# Minibinder design against a Rhodobacterales adenylate cyclase

Target, adenylate cyclase from Rhodobacterales (possibly a single domain): MSVEIERKFLVTALPDLDTTEAREIRQGYLTRPGDSVEMRLRQKGARFYLTLKGGSGLLRSERESEIDAALFETFWPATEGQRIEKTRHEGRLPCGTVFELDLFAGRHAPFRLVEVEFDDAAAAKAFIPPDWFGREVTGETAYGNKVMAFDGVPA

Starting binder: DDDDDDYEALAAMLAAIGLFELFMRQLMEEMSDDLDDEEKNDAERVVRRVAKPIFKRFAEEIRRR

Every structure and outcome here is a computed prediction, and none comes from measurement.

## Helix 1 on the target's strands

The first candidate swaps M31L in helix 1 of the binder, and predicted affinity falls. Methionine lies against target L52, K53, G54, S61 and R63. Leucine gains target E62 but loses K53 and G54, which suggests that a long, unbranched chain follows this surface better. The starting design remains the incumbent.

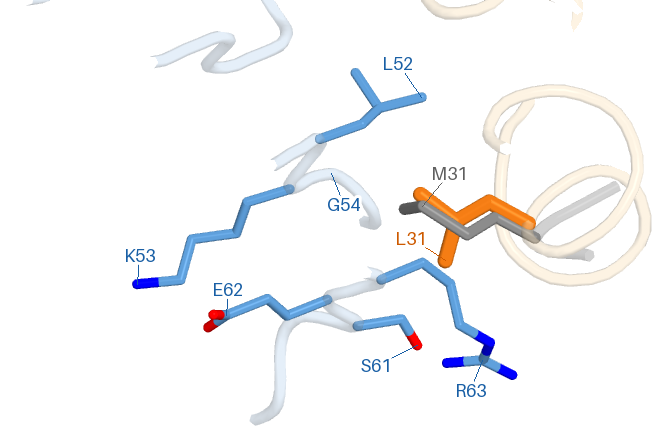
Binder swap M31L near target L52, K53, G54, S61 and R63, with the old side chain gray, the new one orange and target residues blue. These views use one predicted model apiece and draw its polar contacts as dashes; the description keeps to bonds found in a majority of the models.

With L27M and M31Y together, predicted affinity is far lower. In the incumbent, these helix 1 residues share target L52 and R63, and L27 also covers target L50 and E64. The candidate has no reliably modelled placement, so its contacts cannot be read and neither swap can be singled out.

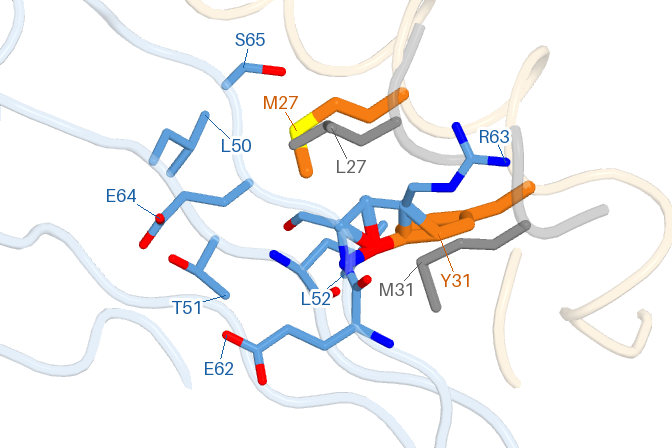
Binder swaps L27M and M31Y beside target L50, L52, R63 and E64.

## The target-facing sides of both helices

The helix 2 pair E39L and V46Q is predicted to impair binding. Binder E39 rests on target V37 and G55 and hydrogen-bonds to the G55 backbone, whereas leucine only brushes that loop. Glutamine at 46 keeps target T31 but trades M39 for D35 and V37. Either the missing hydrogen bond or the lost nonpolar contact could be responsible.

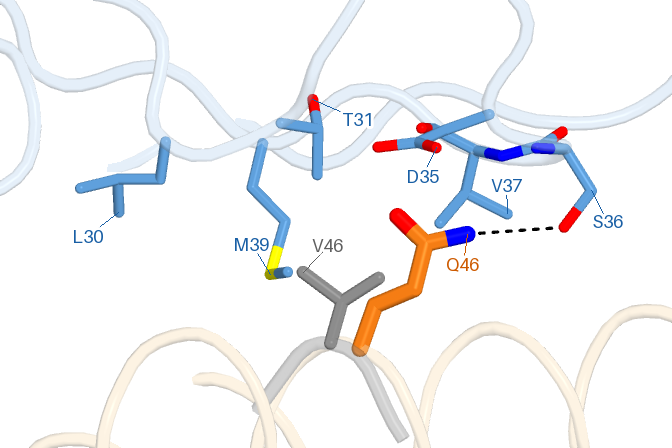
Binder swap V46Q among target T31, D35, V37 and M39.

Computed binding goes down sharply with L19Y and L27Y in helix 1. Binder L19 hardly reaches target L71, while tyrosine lies on I67 and L71 and hydrogen-bonds to S65. At binder position 27, however, tyrosine keeps only target L52, giving up L50, R63 and E64. Binder F20 also leaves target L30 and L50, so the two rings may disturb how the helix sits.

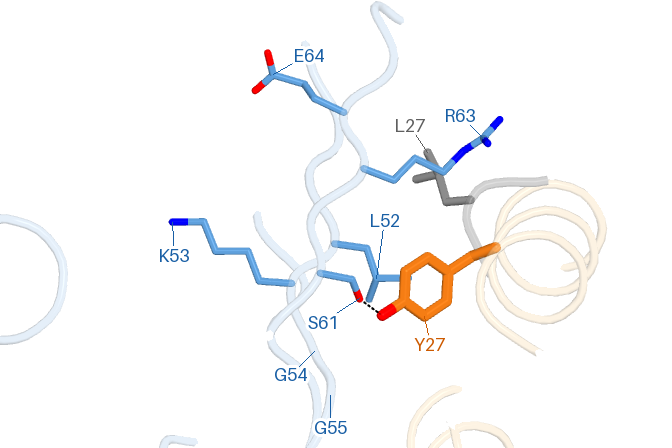
Binder swap L27Y with target L52, R63, E64 and neighboring residues.

E30D leaves predicted affinity about the same. Both acidic side chains lie against target R63, and binder D42 picks up a hydrogen bond to the target's S36 backbone. Shortening this helix 1 side chain seems tolerable but brings no clear benefit, so the incumbent keeps glutamate.

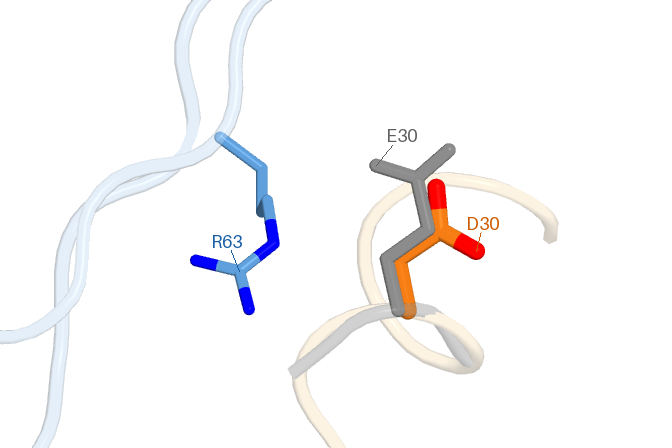
Binder swap E30D next to target R63.

The M28F candidate comes out far behind in the prediction. Old and new side chains both touch target L52 from helix 1, so the contacts do not explain the drop. A rigid ring may be harder to accommodate here than a flexible chain.

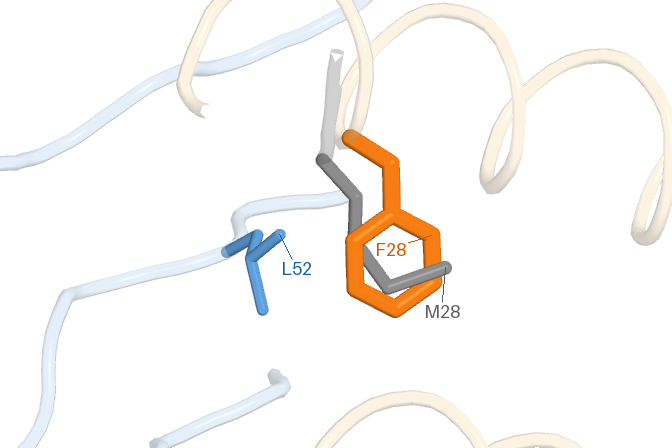
Binder swap M28F next to target L52.

## The nonpolar patch around target L50, L71 and F75

Predicted affinity is lower when F20L in helix 1 is combined with R49E in helix 2. Binder F20 spans target L30, L50 and F75, and the smaller leucine misses L30. Binder R49 forms a salt bridge with target D35, despite lying near the positive R32. Glutamate removes that like-charge pairing but finds no lasting partner. Both swaps give something up, and their effects cannot be separated.

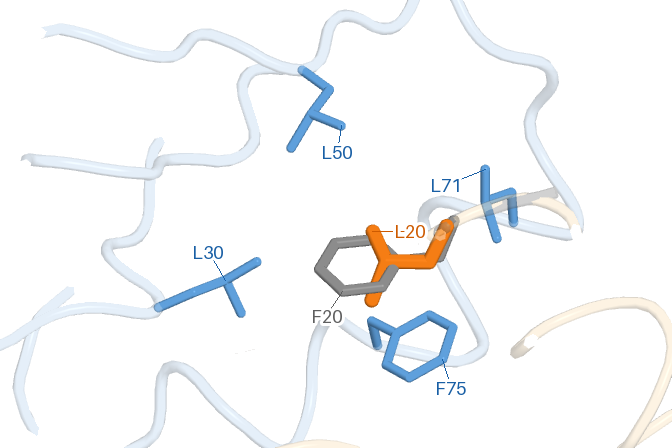
Binder swap F20L among target L30, L50, L71 and F75.

On its own, F20Q makes predicted affinity fall steeply. Glutamine leaves the patch of target L30, L50 and F75 for A70, L71 and T74, hydrogen-bonding to the L71 backbone. Other contacts shift too: binder A16 loses target L71 and T74, and binder M24 reaches target F75. The ring probably anchors the helix in a way that a polar amide cannot.

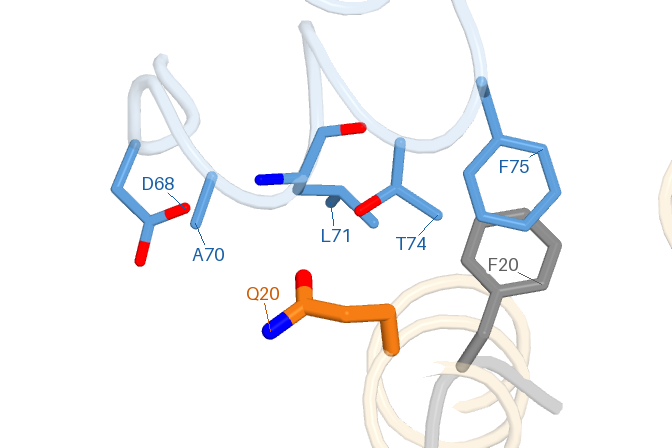
Binder swap F20Q, with the old binder laid onto the new pose, near target A70, L71, T74 and F75.

F23W together with R49S is predicted to impair binding severely. In helix 1, F23 touches target S65, I67 and L71, and the larger tryptophan loses L71. Serine at 49 has no stable contact, although binder R45 takes over the salt bridge to target D35. Excess bulk at 23 may contribute, but so may the loss of the arginine.

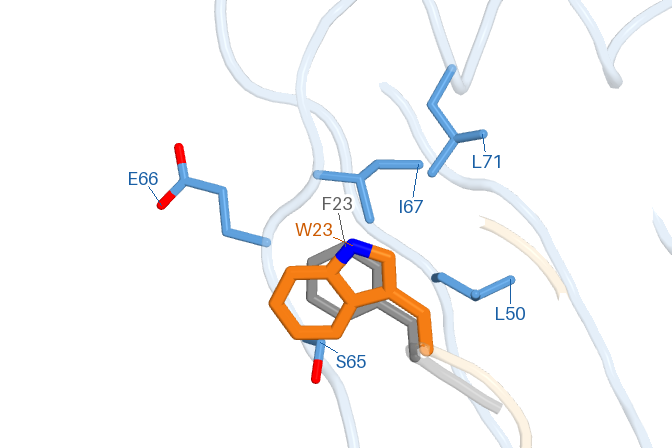
Binder swap F23W beside target S65, I67 and L71.

## Helix 2 and the target's loops

Computed binding goes down with I17V in helix 1 and E39V in helix 2. Valine at 17 settles against target F75, which isoleucine only grazes. Valine at 39 makes faint contact with target S36 and V37 and loses the hydrogen bond to G55. That loss echoes the E39L candidate, though again a second swap clouds the cause.

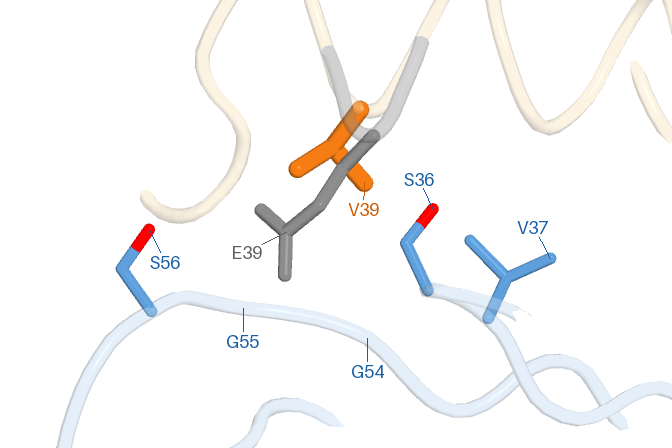
Binder swap E39V beside target S36, V37 and G55.

For E38N and V46K, both in helix 2, predicted affinity is much lower. Binder E38 only skims target S36, while V46 sits against target T31 and M39. No dependable arrangement of the new complex emerges. Burying a charged lysine against methionine would plausibly be costly, but its share of the loss is unknown.

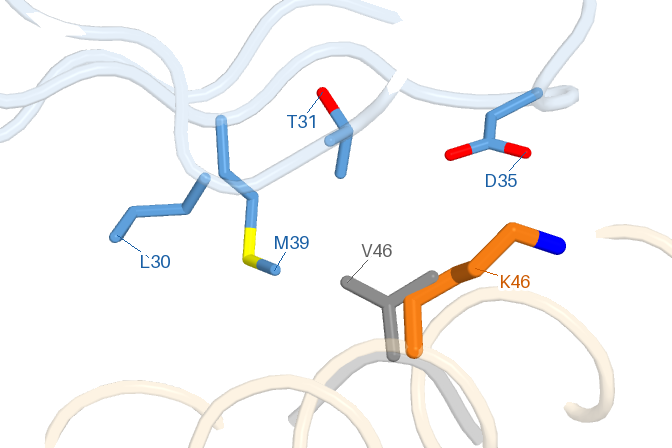
Binder swap V46K near target L30, T31, D35 and M39.

V50M, further along helix 2, lowers predicted affinity by a large margin. Methionine touches target L30 and F75 just as valine does, while binder A16 loses target L71 and binder R49 loses target R32. These changes hardly account for so large a drop, though the longer chain may crowd a space suited to valine.

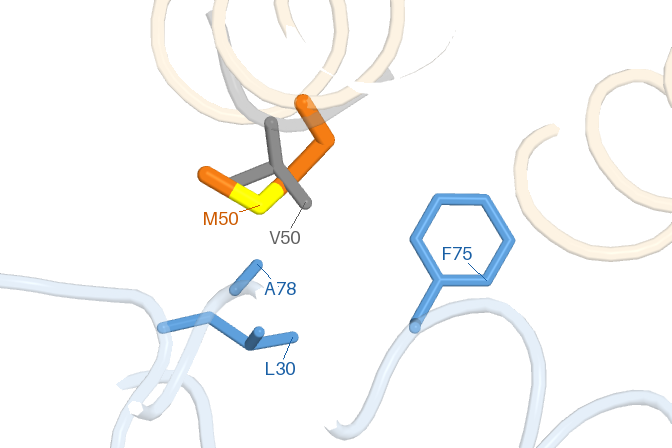
Binder swap V50M against target L30, F75 and A78.

The single swap E39R comes out behind in the prediction. Arginine passes lightly over target S36, V37, G55 and S56 without the hydrogen bond to the G55 backbone. Leucine, valine and arginine all lack that bond, which suggests that this position needs an acceptor such as glutamate's carboxylate.

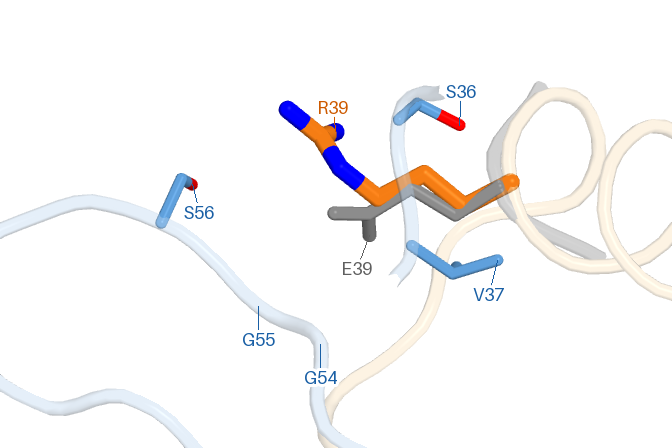
Binder swap E39R along target S36, V37, G55 and S56.

## Helix 1 and the connecting loop along the strands

With L27F and D34E in helix 1, predicted affinity rises. Phenylalanine keeps leucine's contacts with target L50, L52, R63 and E64 and extends to T51 and S65. Glutamate at 34 keeps the hydrogen bond to target S61 and adds a salt bridge to R63. Binder E30 also gains a salt bridge and a backbone hydrogen bond with that arginine.

Broader packing and better charge pairing may both help, and neither swap is tested alone. The contrast with L27Y hints that a hydroxyl is unwelcome here, although that candidate also carries L19Y. L27F and D34E are both carried forward in the new incumbent.

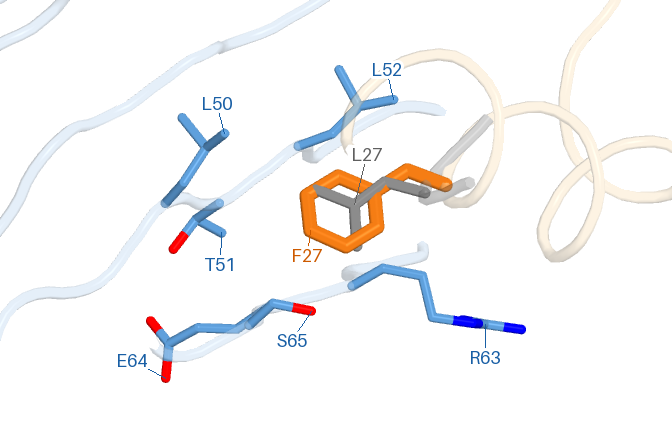
Binder swap L27F across target L50, T51, L52, R63, E64 and S65.

On this incumbent, M31L with V47I is predicted to impair binding. Binder M31 now touches target L52, S61 and R63, and leucine retains only S61. The salt bridge from binder E34 to target R63 also disappears. In helix 2, isoleucine at 47 meets target M39 as valine does. Since M31L alone lowers predicted affinity in the starting design, it is the likelier cause.

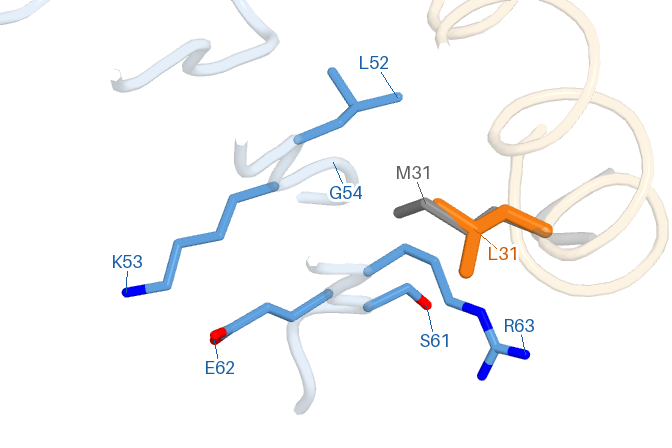
Binder swap M31L near target L52, S61 and R63.

Computed binding goes down heavily with L35F, in the loop joining the binder's helices. Leucine rests on target G54, and with phenylalanine the binder's position becomes too uncertain to read. Glycine lets a side chain approach the backbone closely, so there may be little room for a ring.

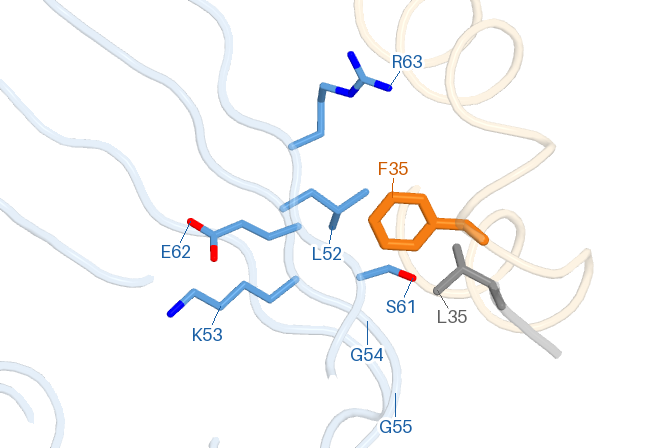
Binder swap L35F near target K53, G54 and G55.

With F23I in helix 1, predicted affinity is higher. In the incumbent, F23 touches target L50, S65, I67 and L71. Isoleucine keeps only L50, while binder L19 comes to rest on target L71 and binder V47 loses target M39. The contacts alone do not explain the gain. A smaller side chain may let the helix settle beside binder F27, which would also fit the poor prediction for the F23W candidate. F23I is kept.

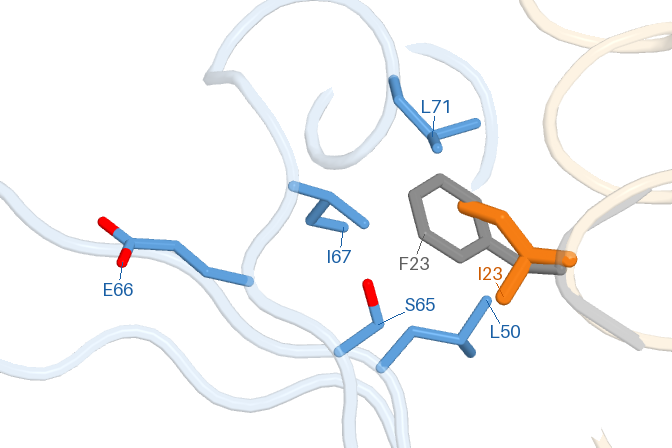
Binder swap F23I near target L50, S65, I67 and L71.

## The resulting interface

The best design overall carries F23I, L27F and D34E. It comes out ahead of the starting design in the prediction, and its interface is modelled with confidence.

Final binder: DDDDDDYEALAAMLAAIGLFELIMRQFMEEMSDELDDEEKNDAERVVRRVAKPIFKRFAEEIRRR

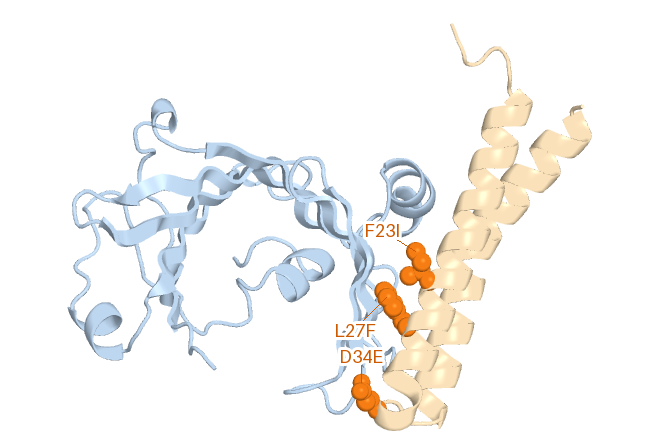
The whole final complex, with the target pale blue, the binder pale orange and the side chains that differ from the start as orange spheres.

## What this target wants from a binder

The predictions favor a closely fitted nonpolar core. Binder F20 supplies a ring for target L30, M39, L50 and F75, while binder F27 spreads across the strands around target L50 and L52. Between them, compact isoleucine is preferred at 23, and M24 covers target M39, L50 and L52. Flexible methionine is favored at binder positions 28 and 31, leucine at 35 and a small valine at 50. Binder V46 lies on target T31 and M39, and binder A16, L19 and I54 cover the target helix carrying L71, T74 and F75, though none of these four is varied alone.

Around the core, the predictions favor well-placed polar partners. Acidic binder residues at 30 and 34 pair with target R63, and E34 also hydrogen-bonds to target S61. Binder E39 bonds to the target's G55 backbone, binder D42 to target S36, and binder R49 pairs with target D35.

The predictions argue against a polar side chain at binder position 20, leucine at 31, extra bulk at 28, 35 or 50, and giving up the acceptor at 39. Tryptophan at 23, tyrosine at 27 or 31, and polar or charged residues at 46 also look unfavorable, although that evidence comes only from paired swaps.